Scientist: The target is a RING-type domain-containing protein from Rhipicephalus, possibly just one domain of it: MNASGALRSLESFLPRRGYTYMLRGFNSPFLERRVVTFVSVMKSYYVCVICEAVAAKVWPLSCFHIVCDFCRNSLIGNLTDSVLRDGEALDETVLTGHSAVCPADSAPFKLDNLYIEPGDLSYLECELVLCLHADSGCRFVGQLRYLEYHYYNDCPFVPRIGYRSEDI

The starting binder is a nanobody: QVQLQESGGGLVQAGGSLRLSCAASGITSSFDLAAWYRQTPGKQRERIAIIFARGSSLYVDSVKGRFTISRDDAKNTMYLQMNSLIPEDTAVYYCNLYLDEGGKYQQFWGRGTQVTVSS

Folding the sequences together gives this model.
Amino acid sequence: MNASGALRSLESFLPRRGYTYMLRGFNSPFLERRVVTFVSVMKSYYVCVICEAVAAKVWPLSCFHIVCDFCRNSLIGNLTDSVLRDGEALDETVLTGHSAVCPADSAPFKLDNLYIEPGDLSYLECELVLCLHADSGCRFVGQLRYLEYHYYNDCPFVPRIGYRSEDI
Amino acid sequence: QVQLQESGGGLVQAGGSLRLSCAASGITSSFDLAAWYRQTPGKQRERIAIIFARGSSLYVDSVKGRFTISRDDAKNTMYLQMNSLIPEDTAVYYCNLYLDEGGKYQQFWGRGTQVTVSS
């Protein structure tokens, strides 16, 4: 636990650092495709292996890398239109075999795994994030689930009037 | 060095139950992901259950409702409770653990344990 008050004073003098990701699959229009800065680096099983978004809904591949719903749908769509191979010969049975390879490590996986219920990582809303205006000096550090409320109600760097069309 | 110790396999009558354990040693923190696989002769190894760091889990349809994966982070141990066993569950069962340290994946496999379900 940080020392109260004194540590907050020190933090106000230091630039905040974090790890920036786009979000997908959270049940929030505010968060969807939003670029957000997390306090800690996100574990690989929270991060889509294709688009590198932090995802609340994930499909684990055989190698335990994950894909988000957007990339899952793209993989399924691409394979219904064409067949992807990596270093293996294909024939007509492989074309209907519903297999692909992980782009990070070339490990094979069956597409049947992409038709199952996704892993629910909605608890990622408890992860600590910075305000969208941290670079402007906002000191908010809080759970992702509170970011929208802070942004619209408490952030001193969000103009309530006069900057709507150019707001970040 | 990470080592996996599986236990709990064996012969069981149809309708019976078994509990498999996979204890990990040589890790400094809790494992990130864990899974149970099974393999019958002549077939590819199948992942049947996976459990995430915070305890959510996924199952293939053939075991859903009968098998339960769980973890005990204090003991660095993963379990598979197998109920209502049928002869089609006969296989070698493997545990598989993943660690993600600084973005580098390391995967560890157990040696497998035989489960045989007799009618």

Where do they meet?

Colleague: Numbering each chain sequentially, without an antibody scheme, the site includes the target's Lys43 to Tyr45, Val58 to His65, and Pro118 to Tyr123. All three of the binder's CDR loops touch it, as does framework Arg47. The structures and the direction of every binding change are computed, with no measurement to confirm them.

Scientist: What does S56V/Y105R do, in CDR2 and CDR3?

Colleague: It ranks far higher and becomes the working design. Ser56 hardly reaches the target, whereas valine rests against target Ile116 and Asp120. Tyr105 hydrogen-bonds to target Ser44 and the Phe64 backbone; arginine bonds instead to His65 and the Cys63 backbone. Added nonpolar surface and a long hydrogen-bond donor could both help, but this design cannot divide the credit.

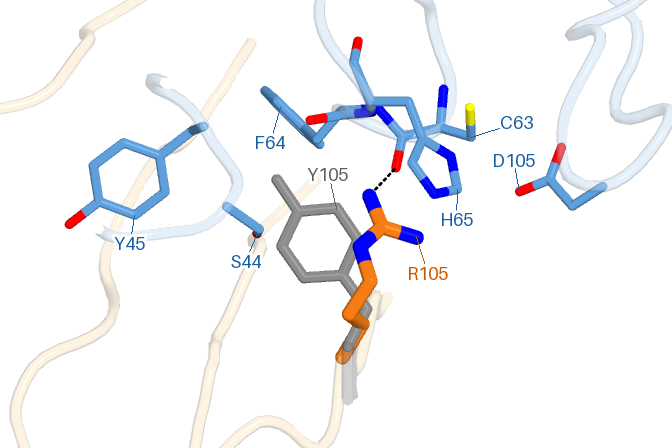
Y105R near target Ser44, Cys63, Phe64 and His65, with the old side chain gray, the new one orange and target residues blue. Throughout, dashed lines are the polar contacts of just the one model drawn; the discussion ignores those that don't recur across predictions.

Scientist: And F52H/V56S, both in CDR2?

Colleague: The pair is strongly disfavored by the calculation, which finds no reliable pose. Binder Phe52 lies against target Tyr45, Tyr46, Val58, Pro60, Ile116 and Leu121. Histidine is probably too polar for that hydrophobic patch, although the loss of Val56 may also matter.

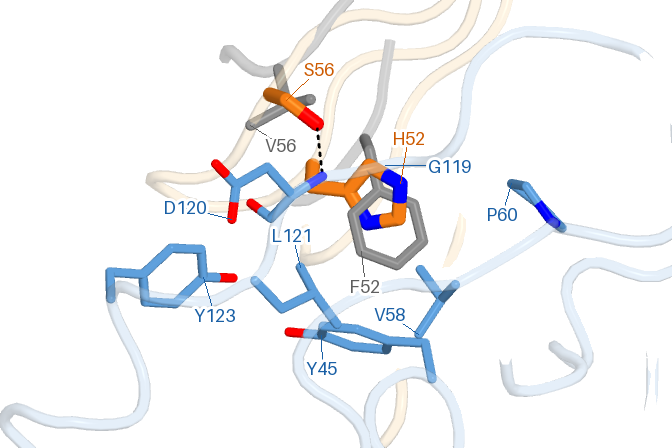
F52H/V56S with target Tyr45, Val58, Pro60, Asp120 and Leu121.

Scientist: How about F52S/R105K?

Colleague: It is much less likely to bind, by the model, and its placement is uncertain. Serine cannot cover the patch as Phe52 does. Lysine keeps the charge of binder Arg105 but lacks its branched, hydrogen-bonding tip. Either could be responsible.

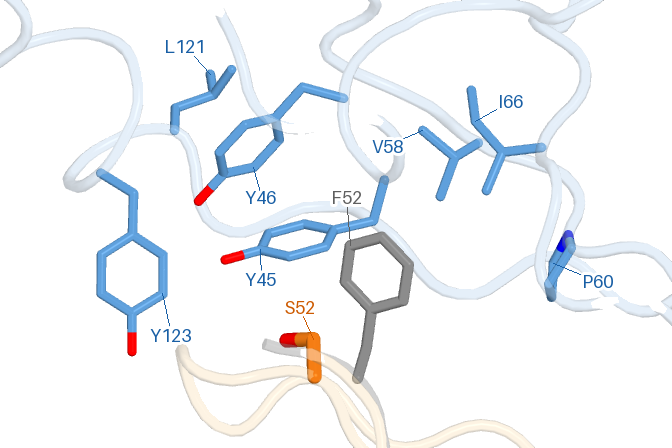
F52S with target Tyr45, Val58, Pro60 and Leu121.

Scientist: What if CDR3 takes Y98R/R105Y?

Colleague: That ranks far lower, with no dependable pose. Binder Tyr98 hydrogen-bonds to target Ser44 and packs against Tyr45 and Phe64. Arginine would put a charge among those rings, just as the binder gives up Arg105, so the cause is ambiguous.

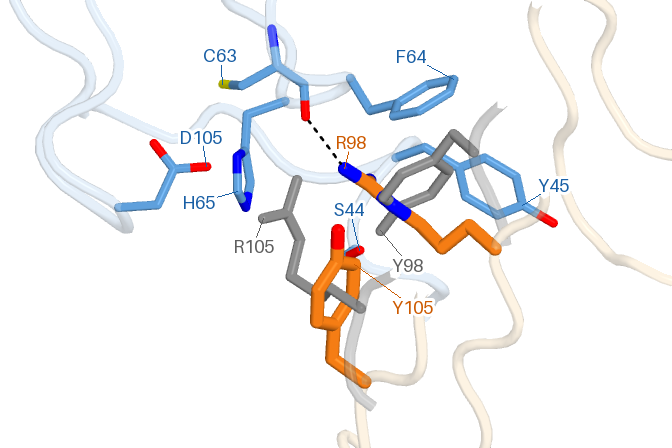
Y98R/R105Y with target Ser44, Tyr45, Cys63, Phe64 and His65.

Scientist: And A34L/Q107W, in CDR1 and CDR3?

Colleague: Together they are predicted to be very harmful. Ala34 only grazes target Phe64, and leucine makes no lasting contact. Tryptophan reaches Phe64 but gives up Gln107's hydrogen bond to the target's Ser62 backbone and its packing on Cys63. The extra bulk may fit poorly at either position.

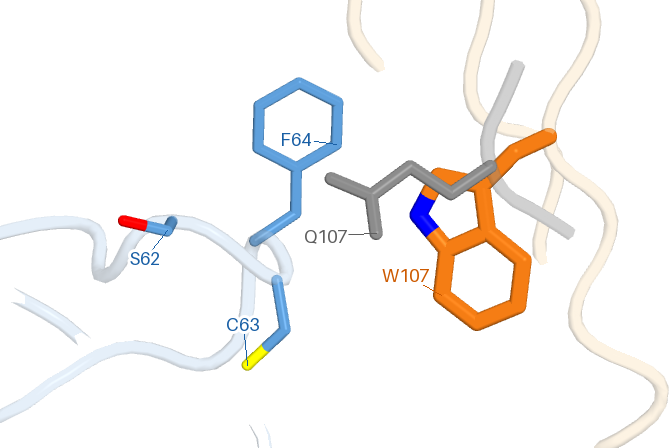
Q107W with target Ser62, Cys63 and Phe64.

Scientist: How does R54M fare, in CDR2?

Colleague: It is far inferior by the score. Arginine and methionine both lean on target Tyr123, so that contact doesn't explain it. Arg54 pairs with target Glu127 in the starting complex, so its charge may count, though that bridge isn't evident in the working design.

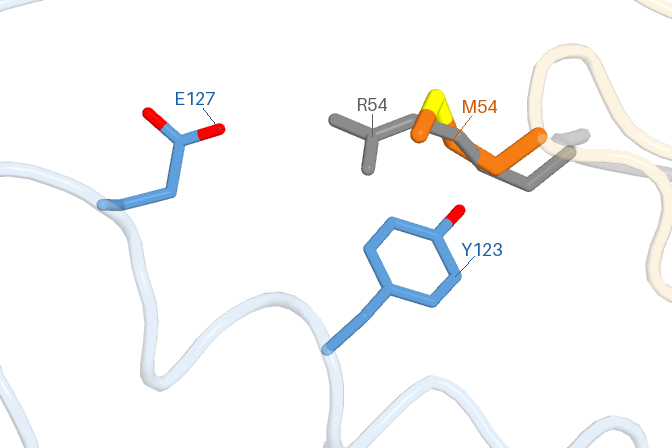
R54M with target Tyr123 and Glu127.

Scientist: And next door, A53P?

Colleague: The calculation favors it, so it joins S56V/Y105R in the working design. Proline keeps alanine's packing on target Tyr45, and its backbone gains a hydrogen bond to Tyr123. The ring may hold CDR2 in a suitable shape. Elsewhere, binder Asp32 regains a salt bridge to target Lys43 and binder Arg47 loses one to Asp112, but R54M causes those shifts too, so they hardly explain the gain.

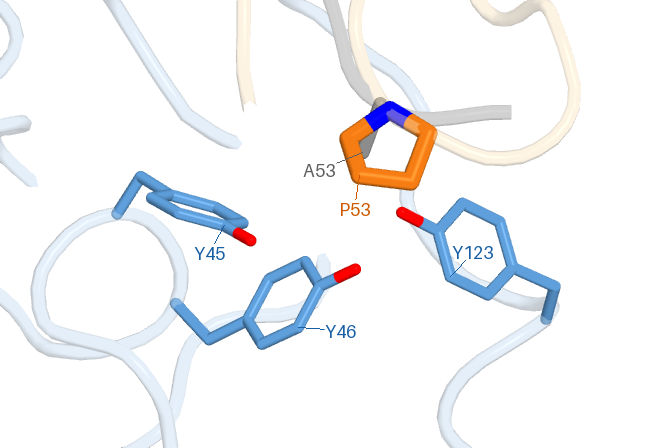
A53P with target Tyr45, Tyr46 and Tyr123.

Scientist: What about L33E/N96Q, in CDR1 and CDR3?

Colleague: It ranks much lower and has no convincing pose. Binder Leu33 packs against target Tyr45 and Phe64, and binder Asn96 also touches Phe64. Burying glutamate there is probably costly, though the longer glutamine could interfere as well.

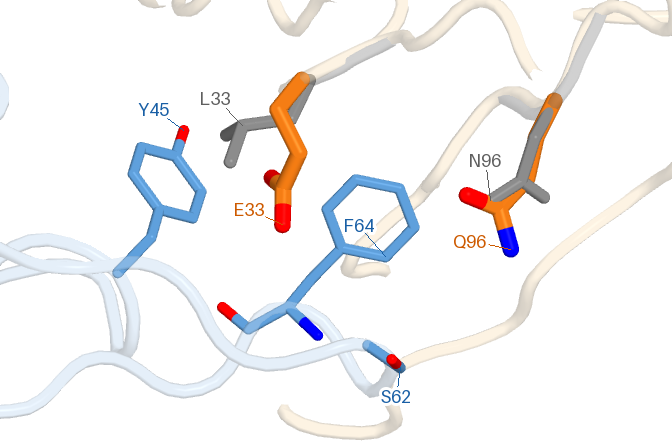
L33E/N96Q, laid onto the earlier design's pose, with target Tyr45, Ser62 and Phe64.

Scientist: And L58V/D100Y, in CDR2 and CDR3?

Colleague: By the model, that design is far less likely to bind. Leu58 spans target Pro60, Ile116, Pro118 and Gly119, while the shorter valine reaches only the first two. Tyrosine packs against target Lys43 and Ser44, but Asp100's backbone hydrogen bond to Lys43 disappears. Both losses are plausible causes.

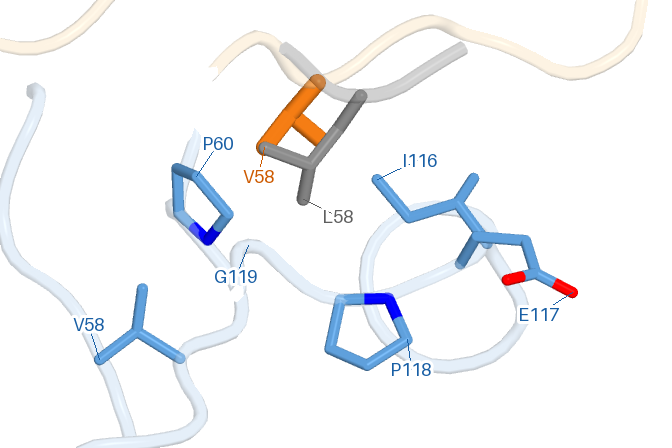
L58V with target Pro60, Ile116, Pro118 and Gly119.

Scientist: What happens with P53K/Y59E, in CDR2?

Colleague: The calculation heavily disfavors it. Lysine only brushes target Tyr45 and loses Pro53's backbone bond to Tyr123. Tyr59 has a marginal contact with target Ile116, and glutamate has no consistent one. The proline looks the greater loss, but it isn't isolated here.

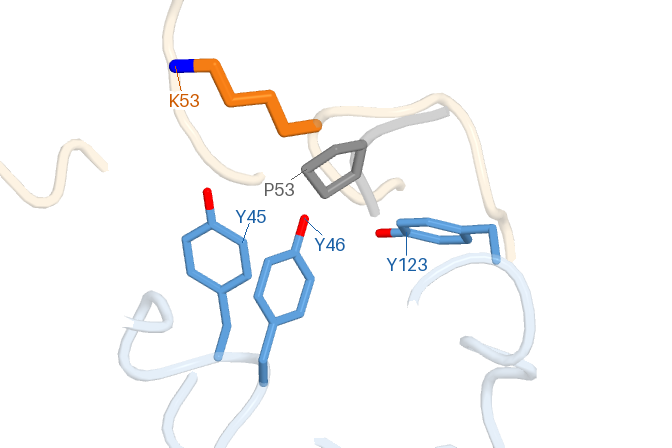
P53K with target Tyr45, Tyr46 and Tyr123.

Scientist: And I50W, also in CDR2?

Colleague: It is predicted to be harmful. Both side chains pack against target Pro60 and Phe64, but with tryptophan the binder's Ala35, Arg47 and Phe52 lose touch with Phe64, Pro60 and Ile66, respectively. Despite new contacts at target Glu117 and Asp120, the large ring seems to crowd its neighbors.

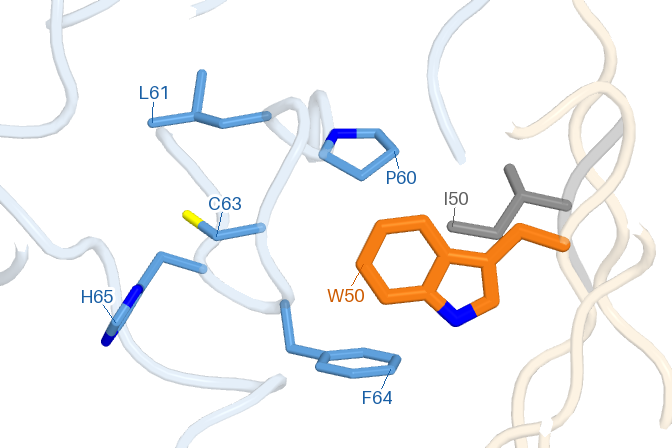
I50W with target Pro60 and Phe64.

Scientist: What does S30P do in CDR1?

Colleague: It is predicted to be harmless, ranking about level, and isn't carried forward. Neither serine nor proline keeps contact with the target, which probably explains the indifference.

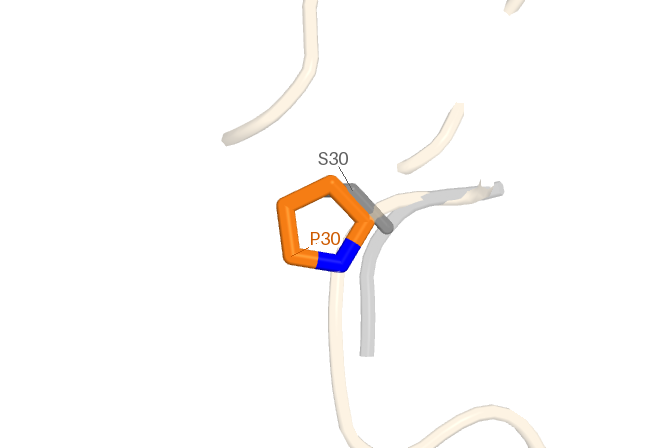
S30P, with no target residue close enough to be drawn.

Scientist: How about R105Y by itself?

Colleague: That design is inferior by the score. Binder Arg105 bonds to target His65 and the Cys63 backbone, and now also forms a salt bridge with the target's own Asp105. Tyrosine merely packs against target Ser44. This isolates a benefit from arginine, whose charge and reach appear to suit this polar spot.

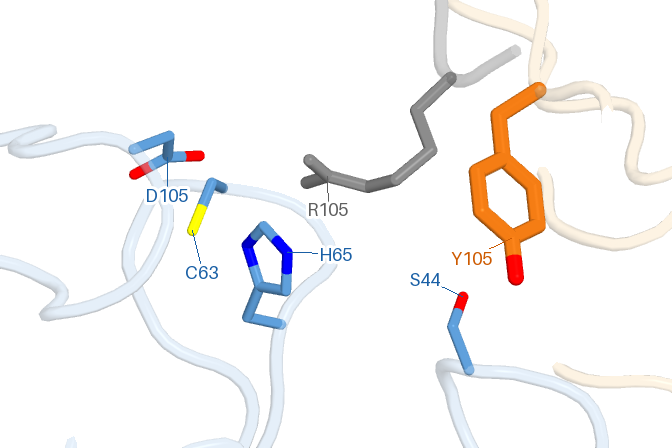
R105Y with target Ser44, Cys63, His65 and Asp105.

Scientist: And F52V/D100S?

Colleague: It ranks far lower, and no pose can be trusted. Valine is hydrophobic but probably too small to span target Tyr45, Val58, Pro60, Ile66 and Leu121, as Phe52 now does. Serine also removes the binder's negative charge beside target Lys43, so neither can be singled out.

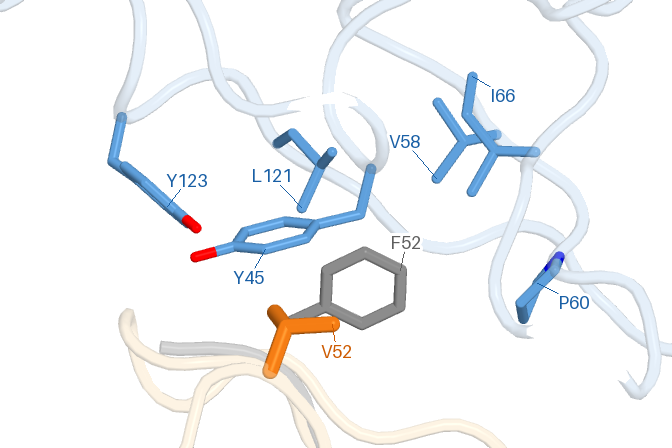
F52V, laid onto the earlier design's pose, with target Tyr45, Val58, Pro60, Ile66 and Leu121.

Scientist: What about F52R alone?

Colleague: The substitution is predicted to be severely harmful, enough by itself to leave no reliable pose. Arginine has length, but it would bring charge into the nonpolar patch. All the replacements for Phe52 fit the idea that this spot needs both bulk and hydrophobicity.

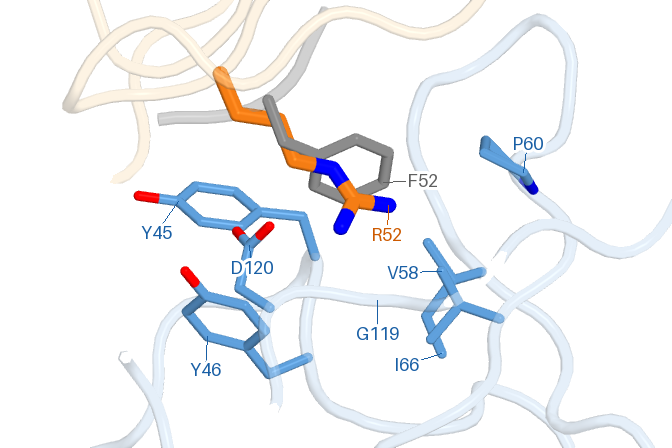
F52R with target Tyr45, Val58, Pro60 and Ile66.

Scientist: And D100N?

Colleague: It is far less likely to bind, by the model, and cannot be placed with confidence. Asp100's only steady contact is its backbone bond to target Lys43, which asparagine could also make, so the contacts don't explain this. The charge may attract Lys43 or support the loop's shape; the tyrosine and serine variants lack it too.

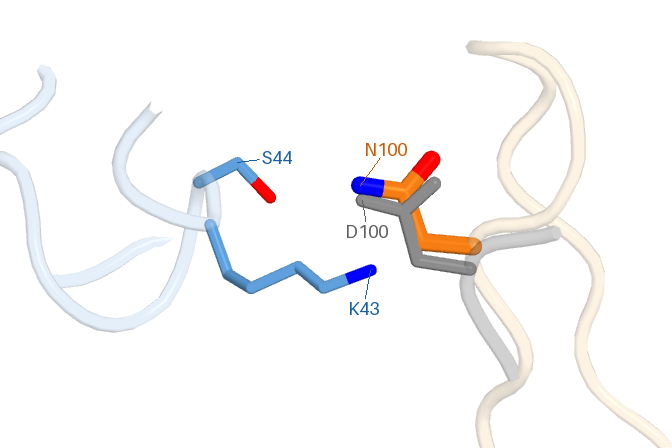
D100N with target Lys43 and Ser44.

Scientist: Which design comes out best overall?

Colleague: The one carrying A53P/S56V/Y105R, which ranks far above the start and has a confidently predicted interface: QVQLQESGGGLVQAGGSLRLSCAASGITSSFDLAAWYRQTPGKQRERIAIIFPRGVSLYVDSVKGRFTISRDDAKNTMYLQMNSLIPEDTAVYYCNLYLDEGGKRQQFWGRGTQVTVSS

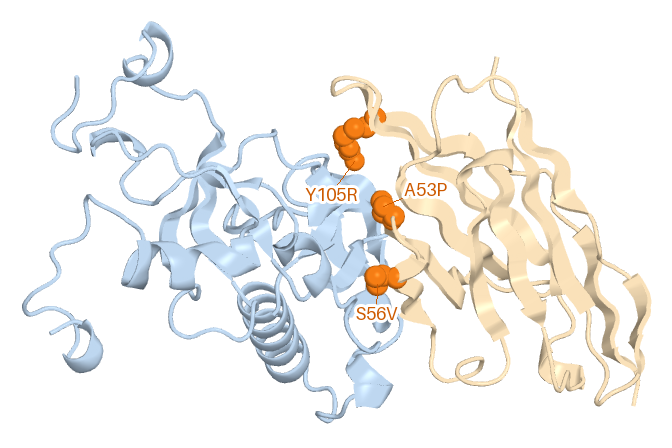
The whole final complex, with the target pale blue, the binder pale orange and side chains that differ from the start as orange spheres.

Scientist: So what does this target want from a binder?

Colleague: The predictions favor a hydrophobic center with well-placed polar groups around it. The binder's Phe52 covers the patch around target Val58, Pro60 and Leu121, and medium-sized Ile50 fits against Pro60 and Phe64. Pro53 suits target Tyr45 and Tyr123. Single substitutions also support three charged binder residues: Arg54 by target Tyr123, Asp100 by Lys43, and Arg105 by His65 and Asp105.

The evidence for binder Leu33 and Tyr98 against target Tyr45 and Phe64, and for binder Val56 and Leu58 along the loop around Gly119, is weaker because it comes from paired changes. The calculations argue against small or polar side chains at binder position 52, a bulky ring at 50, and removing the charge at 54, 100 or 105.